# Reshaping a minibinder for a Kwoniella MPN domain protein

Our target is an MPN domain-containing protein from the fungus Kwoniella, and the sequence may represent just one domain of it. The site combines a largely hydrophobic helix face, a short strand, and neighbouring helices and loops, with polar residues around the edges.

Here is the target: MAATSSTTTKYTYTLTPLSYTLPILHAARYPSSTVIGVFLSSSSLGSESAELPIAVDEAIPLIHQHTTLSPITKASLSLVEEYAKLNKKRIVGIYVARAAEFAGAGLGRSGERILRALRESWDGVFGLLLDDEKLTAGEAAYIPYLPVANSPDFKPSTSNPTLTDSGSNTLPGPFSLPELPANLPTRVIEVIREQRIHSDLRDFDDHLDDP

And here is our starting binder, 63 residues long: MKKPKERFEEIRKKSLEEYSEEERKEVADELPELLYMIATGEISNEEGLEYLKKFKEVLKKKS

Structure prediction before any mutation:
Amino acid sequence: MAATSSTTTKYTYTLTPLSYTLPILHAARYPSSTVIGVFLSSSSLGSESAELPIAVDEAIPLIHQHTTLSPITKASLSLVEEYAKLNKKRIVGIYVARAAEFAGAGLGRSGERILRALRESWDGVFGLLLDDEKLTAGEAAYIPYLPVANSPDFKPSTSNPTLTDSGSNTLPGPFSLPELPANLPTRVIEVIREQRIHSDLRDFDDHLDDP
Amino acid sequence: MKKPKERFEEIRKKSLEEYSEEERKEVADELPELLYMIATGEISNEEGLEYLKKFKEVLKKKS
């Protein structure tokens, strides 16, 4: 019966190339750690109607360590809230990437706690969980998590779009990728692979000098 | 043009009494780059925390 719980979101969302890409780059720098960040949107303010998609136009990283009680995390989230207010934006969601040992374990305690707190401020908040299999396959790489009616919980949206979808370049649920550039998921994985080659050489050298 | 770390260091050193409302907004606009540099490791967590503490003081003092 838990599988029949409905979500409460009445919104649709469009990612920008930056908001799609930054969480993947963040995760690529810390493959052994959970990373979390937030999404912002200027188009979400003042909208009482869900007629137009919300443009998710900024992503800001918060956490690249496994600890959930870090003072840097609390300070960062509070500051992002102030930044958003000053720039007429709203925090509309979070992203999470989990270390490989937690594959299939969902958003994790830290992600759930942040997402619940954000939901108190706005009912349209969502999570995007990075899916390593889709990422490495060059597919649209996120599993959306949406708020559940009459519950503090969020549940994954895994249903695919209609017959008109390409399948591999679409996200489930009420999320769209940008039309330009074409094949964004493929382009992003190509960048990641190039960066890992260069980063491995430089990161190894830097670790030898680490204090 | 100053490098980001130089701008963060100027913010960290400037007295809170010297910030106008316009300058506080300028500090807020630096936050995404600071957080990005912490996330990519260009700034260590320890350095980043020091900058974030100052940003918090500056932004929380808006009238």

The binder's second helix lays Leu31 against target Leu79 and Val80, and Pro32 and Leu35 against target Ile60. Its third helix covers target Ile72 and Leu79.

Every structure and every effect on binding here is computed, not measured. Each mutant is made from the running best and compared with it, beginning with the starting design.

## P32I

For the P32I mutant, binding to the target is predicted to be far worse. Binder Pro32, in the second helix, rests against target Ile60 and Tyr83. With isoleucine there, the binder has no reliable placement, so we have no new contacts to inspect. Both residues are nonpolar, which suggests that proline's compact ring, or its effect on helix shape, matters. We keep proline.

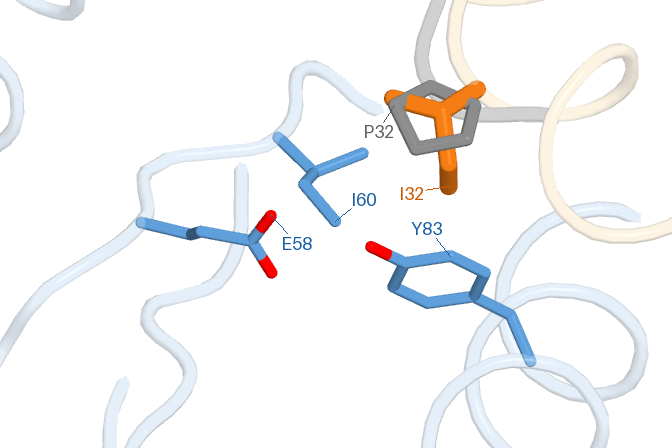
P32I beside target Glu58, Ile60 and Tyr83, with the old side chain in gray, the new one in orange and the target's residues in blue. Here and below, any dashes link polar atoms that lie close in one sampled model; the discussion ignores those that don't recur across predictions.

## P32I and I38G

Taken as a pair, P32I and I38G are expected to bind the target less tightly than the running best. Besides replacing the proline, this mutant removes the side chain of binder Ile38, which grazes target Tyr30 and His64. The setback is smaller than with P32I alone. Perhaps glycine lets the helix adjust, but the complex is too uncertain to tell. Neither substitution stays.

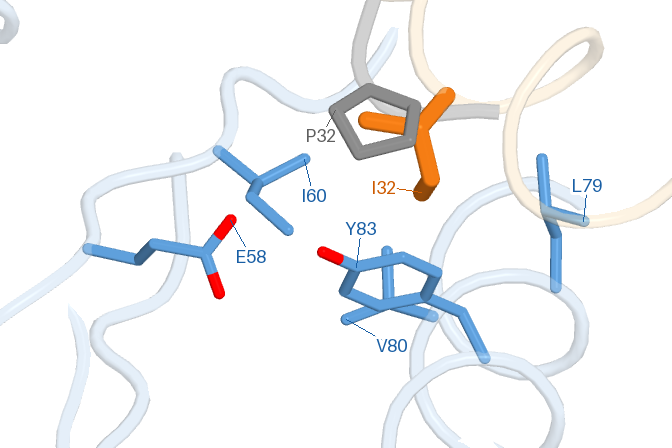
P32I with target Ile60, Leu79, Val80 and Tyr83.

## L52W and K62L

The predicted change in binding for L52W with K62L is a large decrease. Binder Leu52, in the third helix, lies against target Ile72 and Leu79, while Lys62, in the binder's tail, has no lasting partner. The mutant finds no dependable position. Tryptophan may be too bulky for leucine's place, although we cannot separate the two substitutions. We leave both behind.

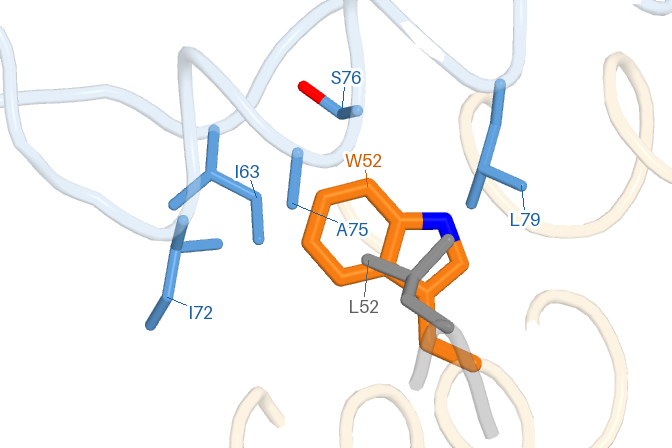
L52W among target Ile63, Ile72, Ala75, Ser76 and Leu79.

## A28E and L52F

For the mutant carrying A28E and L52F, the modelled interface binds far worse. Binder Ala28 just reaches target Tyr83 and Leu86, so glutamate would bring charge toward a mostly nonpolar patch. Binder position 52 again receives a rigid ring where leucine meets target Ile72 and Leu79. Either could explain why the docking becomes uncertain, and the starting design stands.

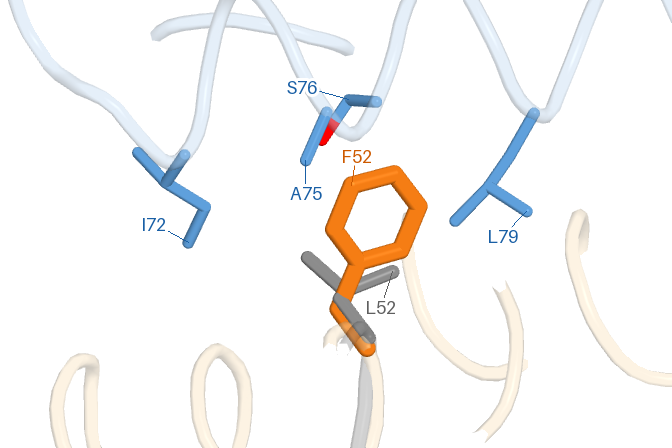
L52F, overlaid on the earlier design's pose, with target Ile72, Ala75, Ser76 and Leu79.

## L31W, P32M, Y36M and L59Y

Taken together, L31W, P32M, Y36M and L59Y are predicted to give much looser binding than the running best. All four replace contacting residues: binder Leu31 meets target Leu79 and Val80, Pro32 meets target Ile60 and Tyr83, Tyr36 meets target Leu22, and Leu59 meets target Leu79 and Glu82. No trustworthy arrangement takes their place. Losing proline is a plausible cause, but we cannot assign blame, and none is kept.

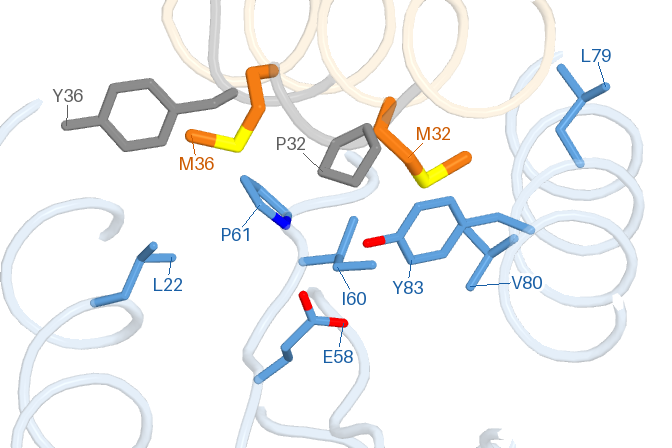
P32M and Y36M with target Leu22, Ile60, Pro61 and Tyr83.

## T40S and F55M

For T40S with F55M, the computed change in binding is a large increase. At the end of the binder's second helix, Ser40 keeps threonine's backbone hydrogen bond to target Arg29. In the third helix, Met55 only brushes target Leu79, where phenylalanine sat closely.

Elsewhere, binder Tyr36 gains a hydrogen bond to the backbone of target Ala59, binder Leu52 reaches target Ile63, and binder Gly41 loses its backbone hydrogen bond to target Tyr30. The binder may be settling differently along the strand, since contacts at the substituted positions do not explain the gain. We carry both substitutions into the new running best.

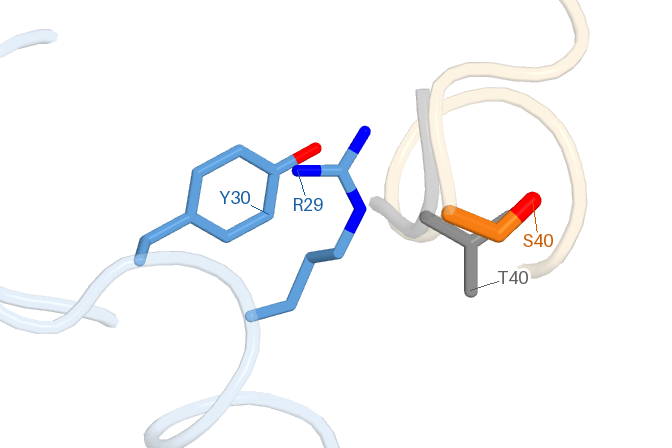
T40S next to target Arg29 and Tyr30.

## P32L and S40M

For the P32L and S40M mutant, the interface is predicted to bind far worse. Binder Pro32 had been touching target Ile60 and Tyr83, and binder Ser40 bonding to target Arg29; now no clear binding geometry emerges. Methionine could in principle keep a backbone bond, so suspicion falls on leucine, another larger replacement for proline. We keep neither.

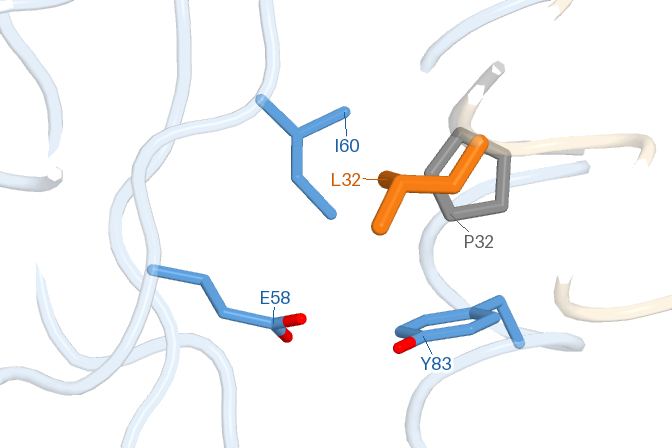
P32L near target Glu58, Ile60 and Tyr83.

## K25G, L31F, G41N and K61M

As a set, K25G, L31F, G41N and K61M are expected to hold the target far less tightly than the running best. Beforehand, binder Lys25 hydrogen bonds to target Asn87, and binder Leu31 fits against target Leu79 and Val80. In the binder's loops, Gly41 skims target Arg29 and Tyr30, and Lys61 makes no regular contact.

The mutant's position is unresolved. Glycine may weaken the helix while removing a hydrogen bond, or phenylalanine may crowd the target's helix face. The running best is unchanged.

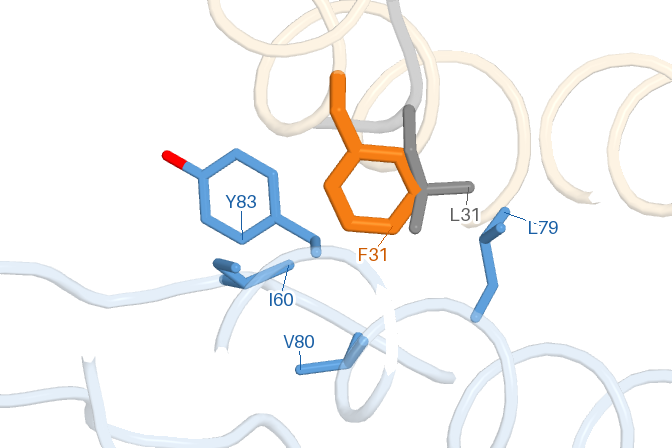
L31F with target Ile60, Leu79, Val80 and Tyr83.

## L35F, L49E, K53E and M55F

The modelled effect of L35F, L49E, K53E and M55F is an increase in binding. Binder Leu35 touched target Ile60 and Ile63. Phe35 keeps those and adds target Pro61, Leu62, Ser76 and Val80, spanning from the strand and its loop to the helix. That suggests a hydrophobic hollow that leucine only partly filled.

On the binder's third helix, Glu49 still lies against target Ile72, Glu53 has no stable partner, just as lysine had none, and the restored Phe55 touches target Leu79 as lightly as methionine did. Phe35 is the likeliest contributor, though it is not tested alone. All four go into the running best.

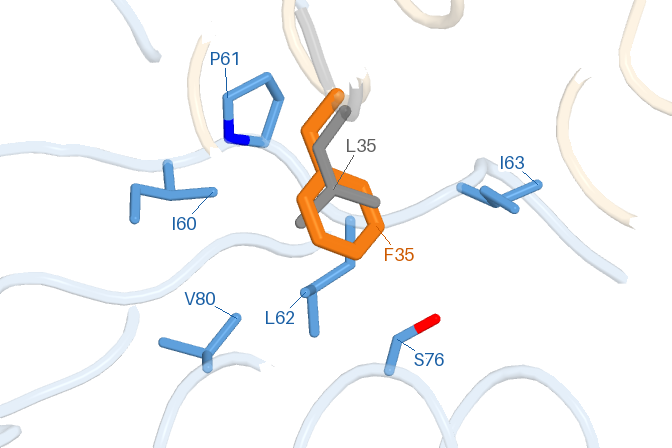
L35F among target Ile60, Pro61, Leu62, Ile63, Ser76 and Val80.

## D29F, N45T, L59N and K60S

For the mutant with D29F, N45T, L59N and K60S, computed binding is far worse. In the running best, binder Asp29 hydrogen bonds to target Asn87, Leu59 leans on target Glu82, Asn45 grazes target Ile63, and Lys60 has no consistent contact. The mutant cannot be placed with any certainty. Phenylalanine cannot supply aspartate's hydrogen bond, and asparagine offers less nonpolar surface than leucine, so both may contribute. We discard the set.

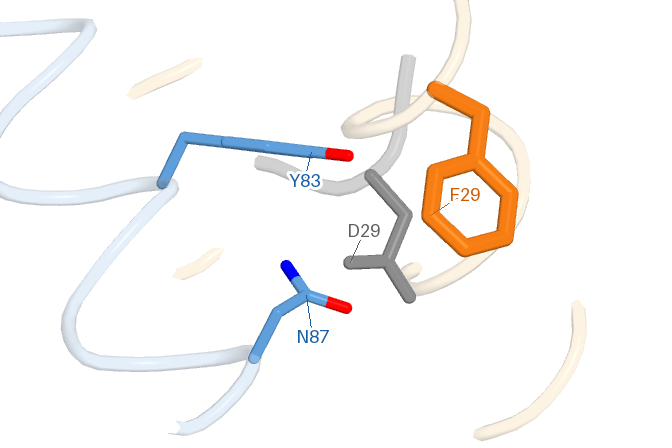
D29F beside target Tyr83 and Asn87.

## R24N, D29L, L31Y and F55M

In combination, R24N, D29L, L31Y and F55M are predicted to bind much less tightly than the running best. Binder Arg24 had no persistent contact, and Phe55 only a light one with target Leu79. With no credible complex to examine, we might suspect the other two. Leucine at binder position 29 cannot make the side-chain hydrogen bond to target Asn87, and position 31 again presents an aromatic ring to target Leu79. None goes forward.

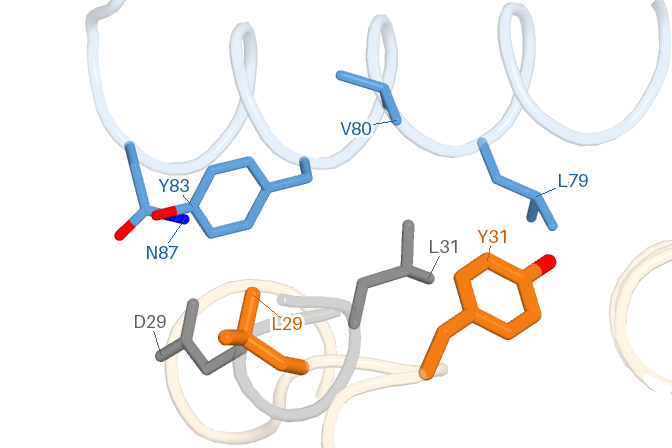
D29L and L31Y, overlaid on the earlier design's pose, with target Leu79, Val80, Tyr83 and Asn87.

## F55E

The predicted change in binding for F55E is a large decrease. Binder Phe55 makes only glancing contact with target Leu79, yet this substitution alone leaves the binder without a convincing orientation. Charge may be costly beside that leucine, or a nonpolar residue may support the binder's own helices. Either reading fits the earlier tolerance of methionine. Phenylalanine stays.

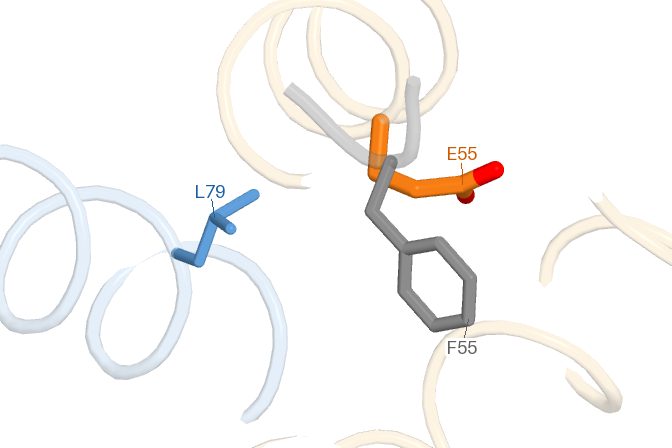
F55E next to target Leu79.

## S40Q

For the S40Q mutant, the interface is predicted to bind about as well as before. Binder Gln40 retains the backbone hydrogen bond to target Arg29, reaches target Asp200 and Leu201, and hydrogen bonds to the latter's backbone. Meanwhile, binder Phe35 loses touch with target Pro61. That loss, or the cost of fixing a flexible side chain in place, may offset the added contacts. We stay with serine.

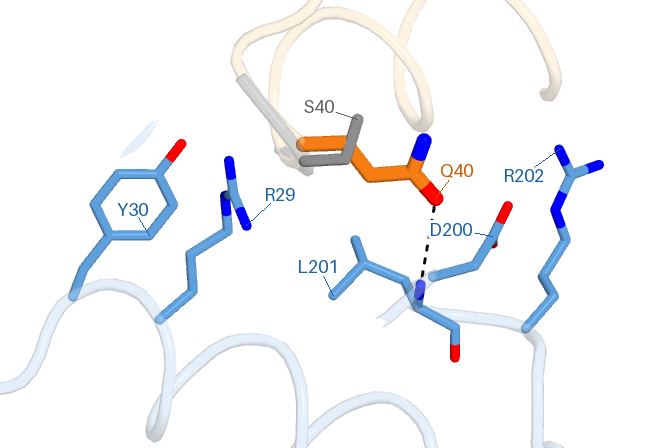
S40Q with target Arg29, Tyr30, Asp200, Leu201 and Arg202.

## A39Y and N45V

Taken together, A39Y and N45V are expected to grip the target far less tightly than the running best. Binder Ala39 sits against target Pro61 and makes a backbone hydrogen bond to target Tyr30, while binder Asn45 brushes target Ile63. The mutant has no well-defined docking. Such a close approach probably leaves little room for tyrosine, although valine may also contribute. Both are dropped.

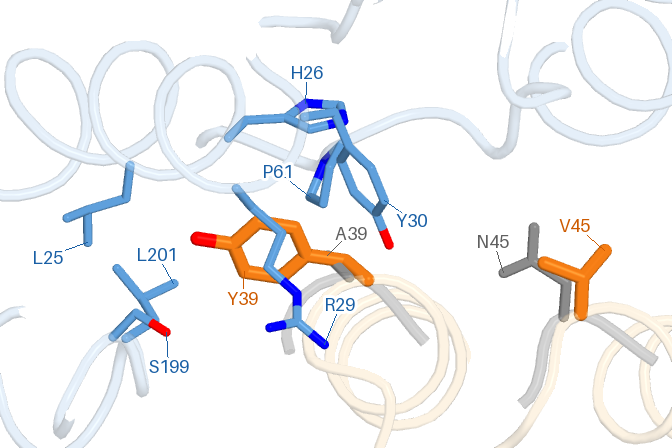
A39Y and N45V, with target residues including His26, Arg29, Tyr30 and Pro61.

## K60L

For K60L, the computed change in binding is an increase. Lys60, at the end of the binder's third helix, has no settled contact in the running best. Leucine there nestles against target Ser78 and Leu79, plausibly extending the nonpolar cover over that helix. Binder Ala28 also closes on target Tyr83, and binder Lys56 on target Ala75, while Phe35 loses target Pro61 and Leu52 loses target Leu79. This single substitution earns the credit and joins the running best.

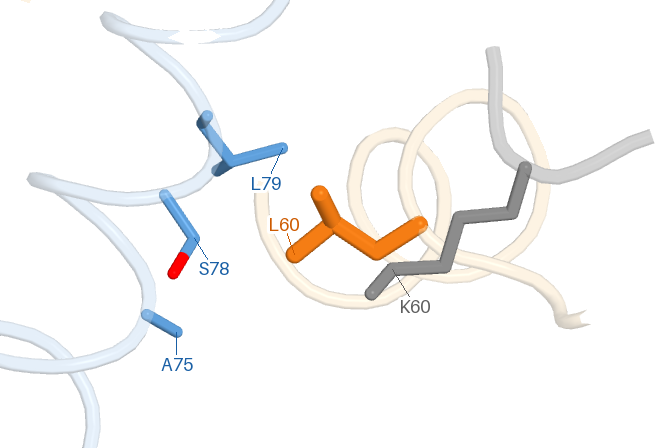
K60L beside target Ala75, Ser78 and Leu79.

## The design with L35F, T40S, L49E, K53E and K60L

The best design overall carries these five substitutions, with position 55 back at its original phenylalanine. It is predicted to bind far better than the start, and its interface is modelled with confidence.

Here is its sequence: MKKPKERFEEIRKKSLEEYSEEERKEVADELPELFYMIASGEISNEEGEEYLEKFKEVLLKKS

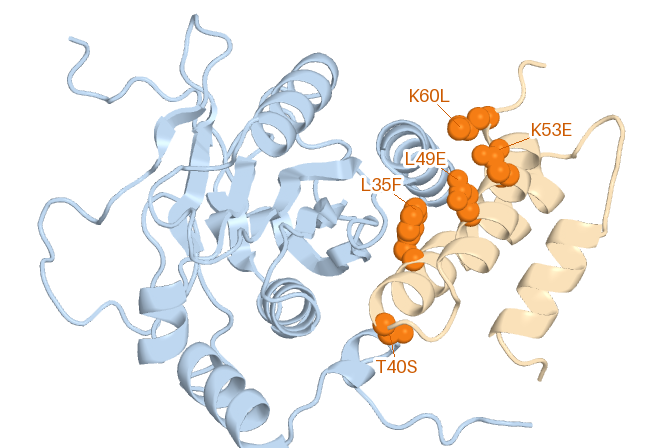
The whole final complex, with the target in pale blue, the binder in pale orange and the side chains that differ from the start as orange spheres.

So what does this target want? The predictions favor a closely fitted nonpolar surface over target Ile60, Leu79, Val80 and Tyr83. On the binder's second helix, that means leucine at 31, proline at 32 and probably phenylalanine at 35. On the third, it means leucines at 52, 59 and 60, with phenylalanine or methionine at 55. The evidence is cleanest for positions 32, 55 and 60, each changed alone.

Around that core, the favored design hydrogen bonds from binder Lys25 and Asp29 to target Asn87, from Tyr36 to the backbone of target Ala59, from Asn45 to target His66, and through the backbone of the small Ala39 to target Tyr30. Binder position 40 accepts serine or glutamine about equally.

The predictions argue against trading binder Pro32 for a larger hydrophobic residue, or putting glutamate at 55. More tentatively, because these substitutions come with others, they disfavor aromatic rings at binder positions 31, 39 and 52, and nonpolar replacements for Asp29. Added bulk seems to pay only where the target has room for it.